# Nanobody variants against a secreted actinomycete protein

The site on this target, a secreted protein from Actinomycetes, asks a binder to handle charges of both signs alongside nonpolar side chains and exposed backbone. An arginine and a glutamate sit side by side in one loop, while the strands mix acidic residues with leucines. A binder has to cover the nonpolar surface without leaving polar groups buried and unpaired.

The binder is a nanobody (VHH) of 118 residues. All structures and effects on binding are computed, and none has been tested experimentally.

Target sequence: MTVTGKRARTVITAALAATGAAGLLATTAQPAAAQAVPCVQKIAVVNNGGFTMNFQITTREGALSAATDTYPINQWRLVDLSSTALPEGSDVRPLVHATAGNDELGNVFVSYCTNGQTATYTASGTTLDYQVTLLT

Starting design: QVQLQESGGGLVQPGGSLRLSCAASGFLDDDDTISWVRQAPGEGREWVSSIRMDNGRTYYADSVKGRFTIARDNVKNTLYLLMDSLKSDDTAVYYCARMDEDEPRVSWGQGTQVTVSS

Structure prediction before any mutation:
């Protein structure tokens, strides 16, 4: 499947990506370029930046969850979407707030369903020039 | 690239009405979603309402459904938040925000104060 046009659905259902930190012993998972990946229930954002941050989950429509507490480099927070008011079936991504810095959105959406699985993003860079990238 | 400017805030009595405006300077893409978000003192930002530019569909937080209406004027490149039946809990700075699928940076306006006080 090719993504077409600016309105193309860029929601890549997260591959069954198993990182050593989040996916713990997900043995043979590979990055799934173009694979259809199930939706996720949970969003984690790893702070790999030189700053403190928190995040909210936003939908394609701009709805917002409550923000996490603020946390420093090398920590992460996990949001269980089922504990938010966000509707199941929404396309979601994190909105990261760097302390005294910019707000940045996750680079891609993932779909929300109640399946217990986690999509993990990492925030990397400086308060004024960072990216929030889905790990696949 | 897109700059947003809110206006129309002010002091109003409970039960009153206000219309907020969000003027966009620049092109709003079909991929854009424009949202109203509010922040009361000492609180986090709370989503209020959104409109999708591709289809004009509107969305509302439960706390404002039936009282607030988001509307678009394509001729003026302006969005509105029509607020009716205002309560003291609606007191906040109201921001419009632009979110785009292709650009990860959120564009925020400067905010307009709404105060609901008897």
């Amino acid at each position: 499947m090719t993504v077409t046009g600016k309105r193309a659905r860029t929601v890549i259902t997260a591959a069954l990506a198993a990182t050593g930190a989040a996916g713990l012993l997900a043995t043979t998972a590979q990055p799934a370029a173009a694979q259809a990946v199930p939706c996720v229930q949970k969003i984690a954002v790893v702070n790999n930046g030189g700053f403190t941050m928190n995040f909210q989950i936003t939908t394609r429509e701009g709805a917002l969850s409550a923000a996490t507490d603020t946390y420093p480099i090398n920590q992460w927070r996990l949001v269980d979407l089922s504990s938010t008011a966000l509707p199941e079936g929404s396309d979601v991504r994190p909105l990261v707030h760097a302390t005294a810095g910019n707000d940045e959105l996750g680079n891609v959406f993932v779909s929300y369903c109640t399946n217990g699985q986690t999509a993990t993003y990492t925030a990397s860079g400086t308060t004024l020039d960072y990216q929030v990238t889905l790990l696949t | 690239q897109v700059q947003l400017q809110e206006s129309g805030g002010g002091l109003v009595q409970p039960g009153g009405s206000l219309r907020l405006s969000c003027a966009a300077s620049g092109f709003l893409d079909d991929d854009d979603t424009i949202s109203w978000v509010r922040q009361a003192p000492g609180e986090g930002r709370e989503w209020v309402s959104s409109i999708r530019m591709d289809n004009g569909r509107t969305y509302y937080a439960d706390s404002v459904k039936g009282r607030f209406t988001i509307a678009r004027d394509n001729v003026k490149n302006t969005l509105y938040l029509l607020m009716d039946s205002l309560k003291s809990d609606d007191t906040a700075v109201y921001y419009c925000a632009r979110m785009d699928e292709d650009e990860p940076r959120v564009s925020w306006g400067q905010g307009t104060q709404v105060t609901v006080s008897s």

Residues are numbered sequentially along each chain, not by an antibody scheme. In the starting model, binder T33, W47, S50, R52 and Y59 gather around the target loop from R60 to L64. The binder's CDR3 lies along the target strand from N102 to L105 and also reaches target R7, R60, R93 and F109. Each variant is made from the best design so far and compared with it, and every edit is in the binder.

1. With R105P, the predicted affinity of the binder for the target falls. In CDR3, R105 lies against target N102 and E104 and forms a salt bridge with E104. Proline has no positive charge, lacks a backbone NH and restricts the loop's shape, any of which could matter. The variant cannot be placed reliably on the target, and the starting design stays.

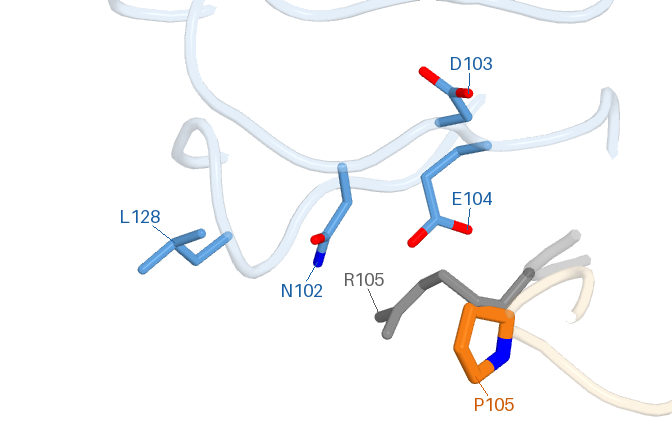
R105P laid onto the earlier design's pose, with the old side chain in gray, the new one in orange and target N102, D103, E104 and L128 in blue. Throughout, dashed lines are the polar contacts of just the one model drawn; some don't hold up in repeat predictions, and the text doesn't count them.

2. The D100S variant's engagement with the target is predicted to intensify greatly. Both aspartate and serine at this CDR3 position hydrogen-bond to target R93 through their backbone, so the differences lie elsewhere. Binder R105 gains a hydrogen bond from its backbone to target E104, and binder V106 pairs backbone to backbone with target D103, while binder D31 loses its salt bridge to target R7. A smaller, uncharged residue may let CDR3 settle more closely along the strand. D100S is carried forward.

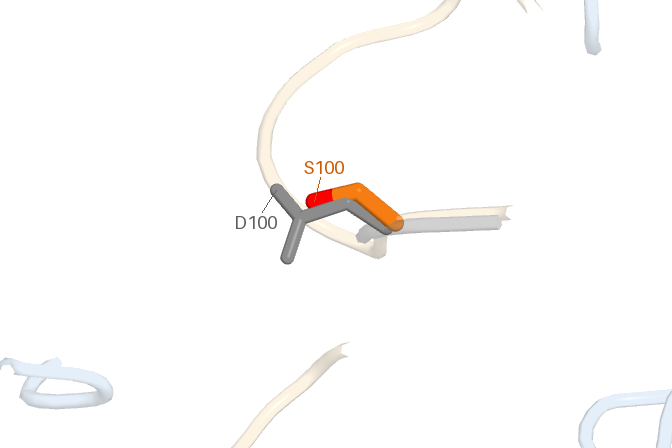
D100S, with no target residue near enough to be drawn.

3. F27H is expected to leave the binder about as able to bind the target as before. In CDR1, F27 rests on target V3, whereas the more polar histidine makes no lasting contact. This nonpolar contact near the target's N terminus seems to contribute little, and the edit is not kept.

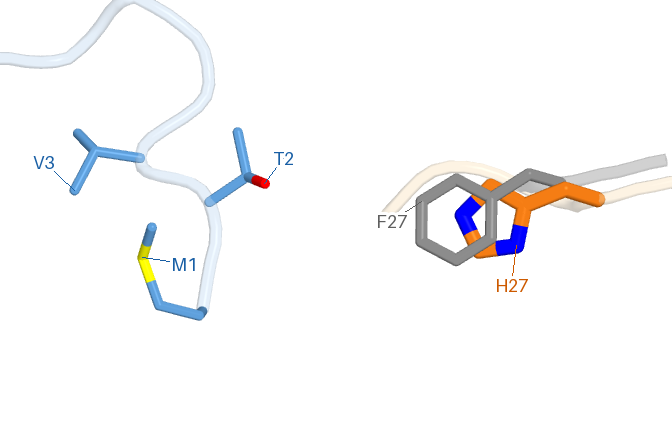
F27H beside target M1, T2 and V3.

4. Introducing S100I sharply decreases the binder's computed affinity. S100 bonds to target R93 through its backbone, which isoleucine could do in principle, yet the variant yields no dependable model of the complex. A bulky, beta-branched side chain may be incompatible with the shape CDR3 takes here. Serine stays.

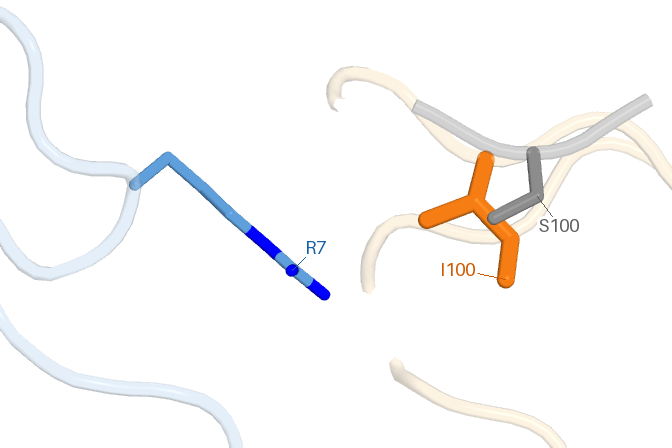
S100I near target R7.

5. With S100G/D102N, predicted affinity stays about where it was. Glycine preserves the backbone hydrogen bond to target R93, and CDR3 position 102 has no persistent contact as either aspartate or asparagine. This suggests that small size matters more at position 100 than the serine hydroxyl does, although glycine is not tested alone. Neither edit is kept.

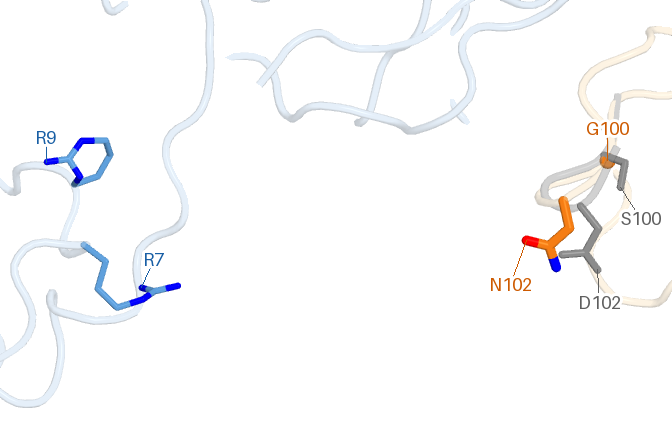
S100G/D102N with target R7 and R9.

6. The E101R variant's modelled engagement with the target fades markedly. In CDR3, E101 forms a salt bridge with target R60 and lies against target F109. Arginine reverses the charge facing R60, probably turning attraction into repulsion, though the variant's placement is too uncertain to show this. E101 stays.

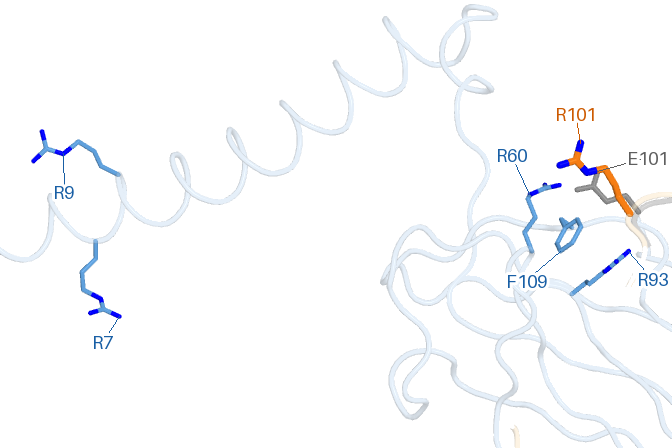
E101R with target R7, R9, R60, R93 and F109.

7. D29V/D30F is predicted to leave the binder less able to bind the target. In CDR1, D29 has no stable contact and D30 only grazes target M1, and neither replacement holds a contact. The contacts do not explain the loss, and the effects of the two edits cannot be separated. Both are dropped.

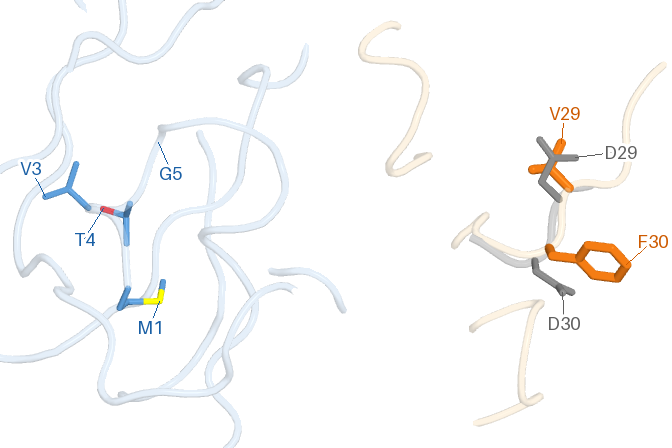
D29V/D30F near target M1, V3, T4 and G5.

8. Introducing Y59R greatly decreases predicted affinity. The ring of Y59, in CDR2, rests against target E61. Arginine might look like a natural partner for that glutamate, but the variant finds no reliable binding arrangement. The position may depend on neutral packing against the glutamate's carbon chain more than on charge pairing. The edit is not kept.

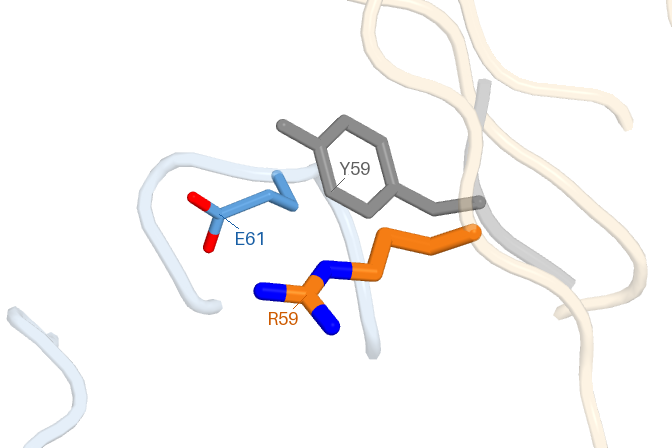
Y59R beside target E61.

9. With F27R/Y59R, computed affinity falls. Arginine at CDR1 position 27 gives up the phenylalanine's contact with target V3. Binder R59 lies against target E61, as the tyrosine does, but forms no salt bridge, and the binder shifts on the target. Placing opposite charges side by side evidently does not guarantee a useful pair. Neither edit is carried forward.

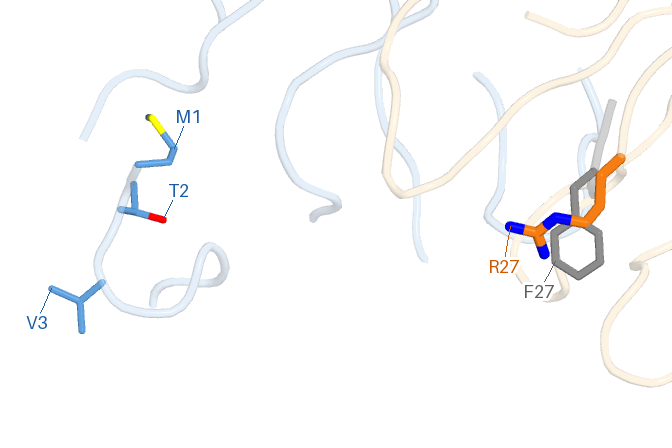
F27R beside target M1, T2 and V3.

10. The R105G variant's engagement with the target is expected to fade severely. In the best design so far, R105 lies against target N102 and E104, holding E104 by both a salt bridge and a backbone hydrogen bond. Glycine removes the side chain and loosens the backbone, and no trustworthy complex emerges. Since rigid proline and flexible glycine both lose ground, the arginine side chain itself probably matters. It stays.

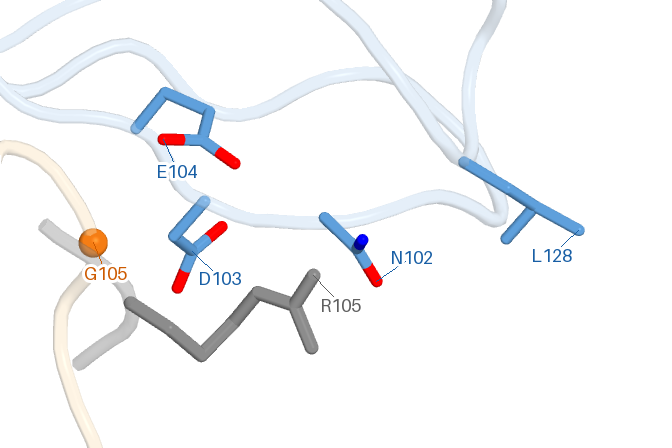
R105G with target N102, D103, E104 and L128.

11. D30N is predicted to leave the binder about equally able to bind the target. The faint contact between this CDR1 aspartate and target M1 disappears with asparagine, and the binder's placement shifts. The charge at position 30 appears to matter little, and the edit is not kept.

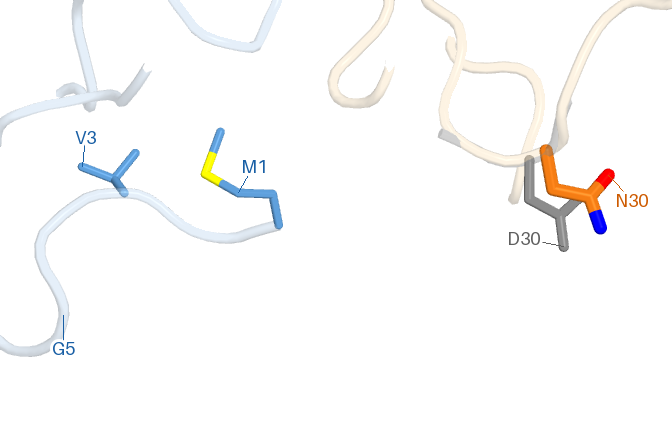
D30N near target M1, V3 and G5.

12. Introducing T33V increases the binder's predicted affinity. In CDR1, T33 hydrogen-bonds to the backbone of target R60. Valine has nearly the same shape, with a methyl in place of the hydroxyl, and only brushes target R60 and E61. The contacts alone do not account for the gain, but the hydrogen bond may not repay the cost of taking the hydroxyl out of water. T33V joins D100S in the best design so far.

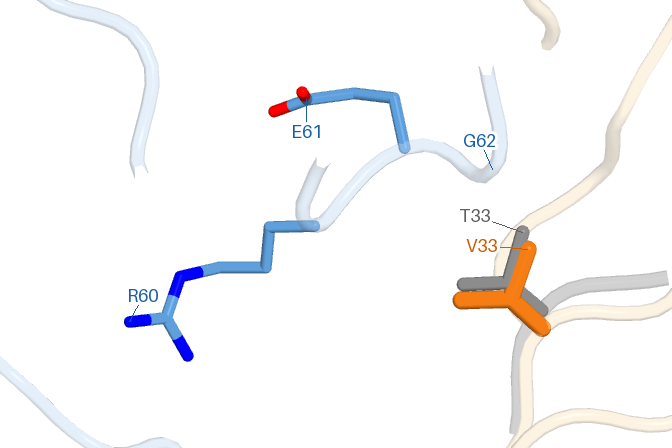
T33V beside target R60, E61 and G62.

13. With Y59F, modelled affinity is essentially unchanged. Phenylalanine sits against target E61 as tyrosine does, so the hydroxyl appears dispensable. That fits a packing role for this CDR2 position. The edit is not carried forward.

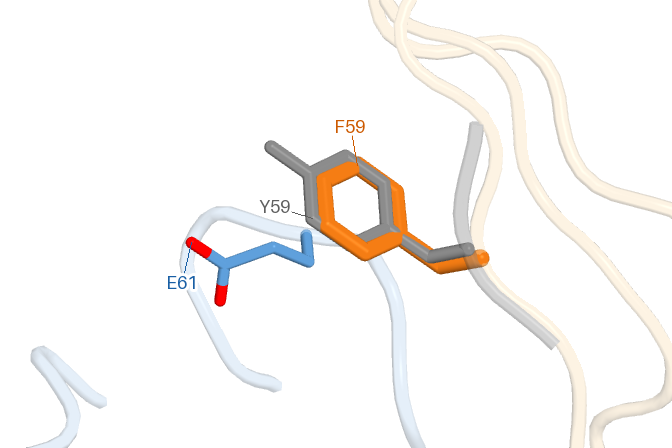
Y59F beside target E61.

14. The D31N/Y59L variant's predicted engagement with the target intensifies. In CDR1, asparagine loses the aspartate's contact with target R7, while in CDR2, leucine maintains the packing against target E61. Binder V33 now rests on E61 too, and binder S35 and S50 gain hydrogen bonds to the backbone of target G62, although binder V37 parts from target L64. The smaller leucine may let the target loop seat more snugly, but neither edit is tested alone, so the credit belongs to the pair. Both are carried forward.

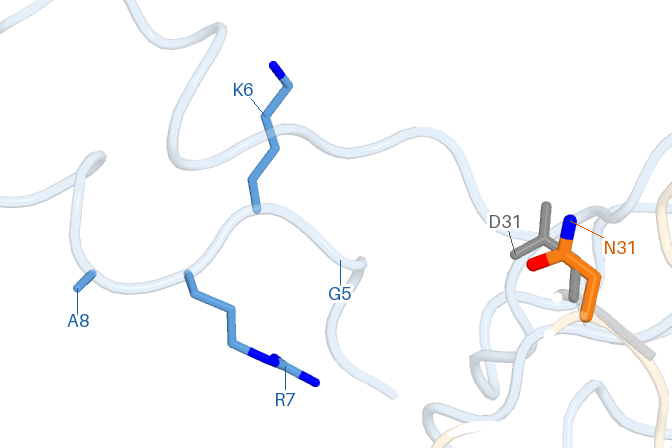
D31N near target G5, K6, R7 and A8.

15. S100Y/P104Y is expected to leave the binder far less able to bind the target. In CDR3, Y100 loses the backbone hydrogen bond to target R93 and only skims R93 and L105. Y104 keeps the proline's backbone pairing with target L105 and lies against target L105 and N107. Binder M99 moves from target T58 and G62 to L64, and binder L59 leaves target E61. Bulk at position 100 is a plausible cause, given S100I, but P104Y may contribute. Both are dropped.

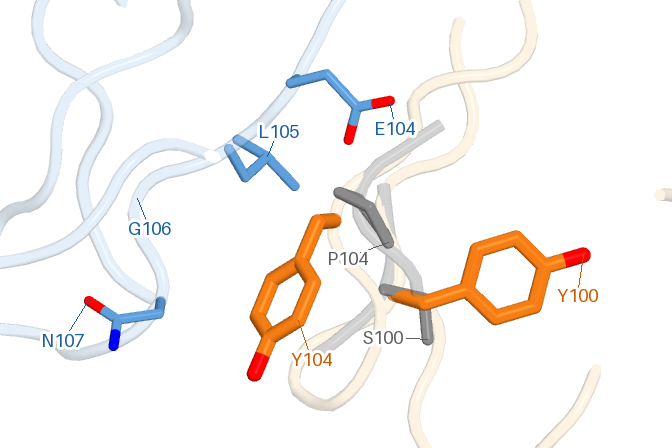
S100Y/P104Y, with the old binder laid onto the new pose, beside target E104, L105, G106 and N107.

16. Introducing R52T/P104N steeply decreases computed affinity. In CDR2, R52 hydrogen-bonds to the backbone of target R60, whereas the shorter threonine rests on target E61. In CDR3, N104 retains the backbone pairing with target L105, but binder E101 leaves target F109, and binder R105 loses its contact with target N102 and its backbone bond to target E104. A new salt bridge from binder R57 to target E61 does not compensate. The loss could reflect arginine's reach, proline's rigidity or both, and neither edit is kept.

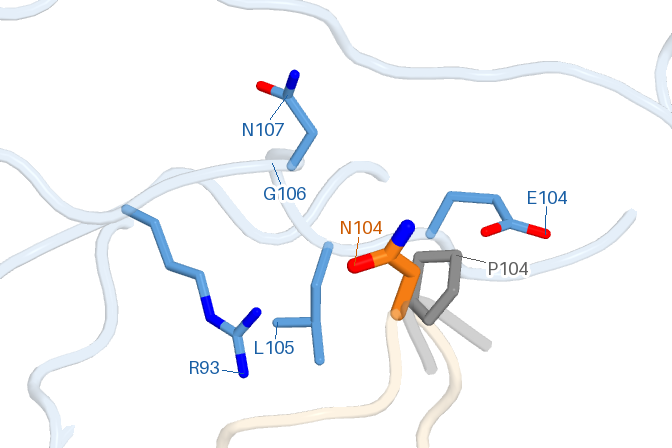
P104N with target R93, E104, L105, G106 and N107.

17. With S50I/L59Y, predicted affinity falls a long way. In CDR2, S50 sits against target G62 and hydrogen-bonds to its backbone, while L59 rests on target E61. The variant has no reliable placement from which to read new contacts. Tyrosine at 59 is tolerated in earlier designs, so suspicion falls more on isoleucine, which removes a hydroxyl and adds bulk beside the target backbone, though its effect is not isolated. Both edits are dropped.

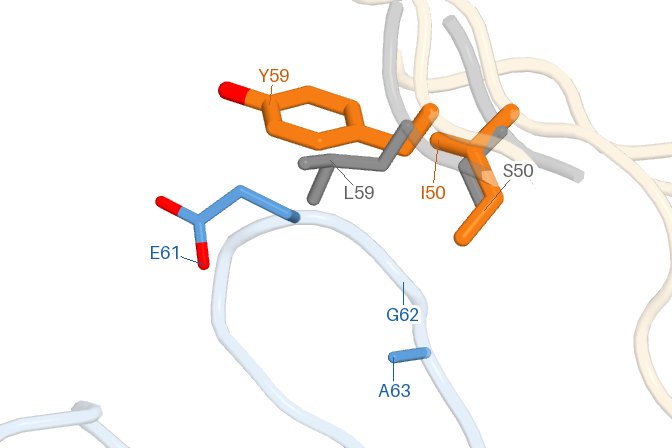
S50I/L59Y beside target E61, G62 and A63.

18. The E103Y variant's engagement with the target is predicted to remain about steady. Glutamate and tyrosine at this CDR3 position each make only glancing contact with target L105, which may be why such different side chains fare alike. The edit is not kept.

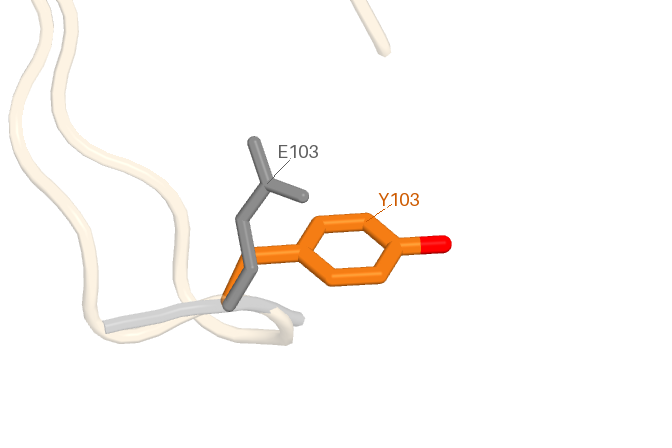
E103Y, with the old binder laid onto the new pose and no target residue near enough to be drawn.

The best design overall is variant 14, which differs from the start by D31N/T33V/Y59L/D100S. Its predicted binding is far better than that of the starting design, and its interface is modelled with confidence.

Final design: QVQLQESGGGLVQPGGSLRLSCAASGFLDDNDVISWVRQAPGEGREWVSSIRMDNGRTLYADSVKGRFTIARDNVKNTLYLLMDSLKSDDTAVYYCARMSEDEPRVSWGQGTQVTVSS

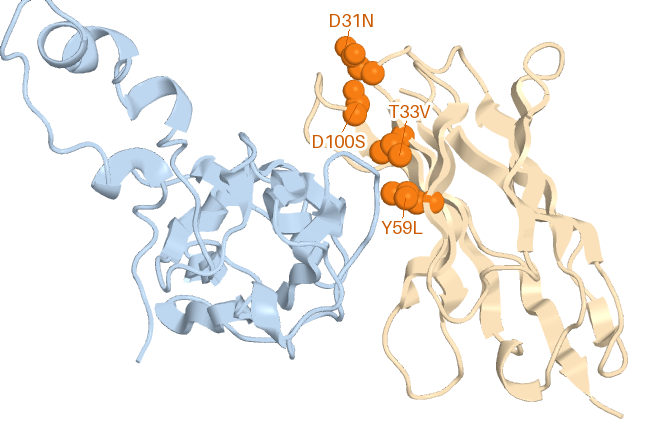
The whole final complex, with the target in pale blue, the binder in pale orange and the side chains that differ from the start as orange spheres.

The predictions favor a binder that holds both the target's N102 to L105 strand and its R60 to L64 loop. Along the strand, binder P104 and V106 pair with the target backbone, R105 supplies a long, positive side chain for target E104, and framework R45 and W108 bond to target D103. Position 100 does best small and uncharged, and position 101 suits an acidic side chain facing target R60.

Around the loop, the models favor valine at binder position 33 and a neutral packing residue such as leucine at 59, both against target E61. Binder S35, S50, W47 and R52 supply hydrogen bonds to the loop's backbone, while M99 spans the two regions by touching target G62 and L105. Positions 27, 30 and 103 tolerate the single edits tried there.

The predictions argue against bulk at binder position 100, arginine at 59 or 101, and loss of the arginine at 105. Paired edits also suggest caution about enlarging S50, shortening R52, replacing P104 or making positions 29 and 30 hydrophobic.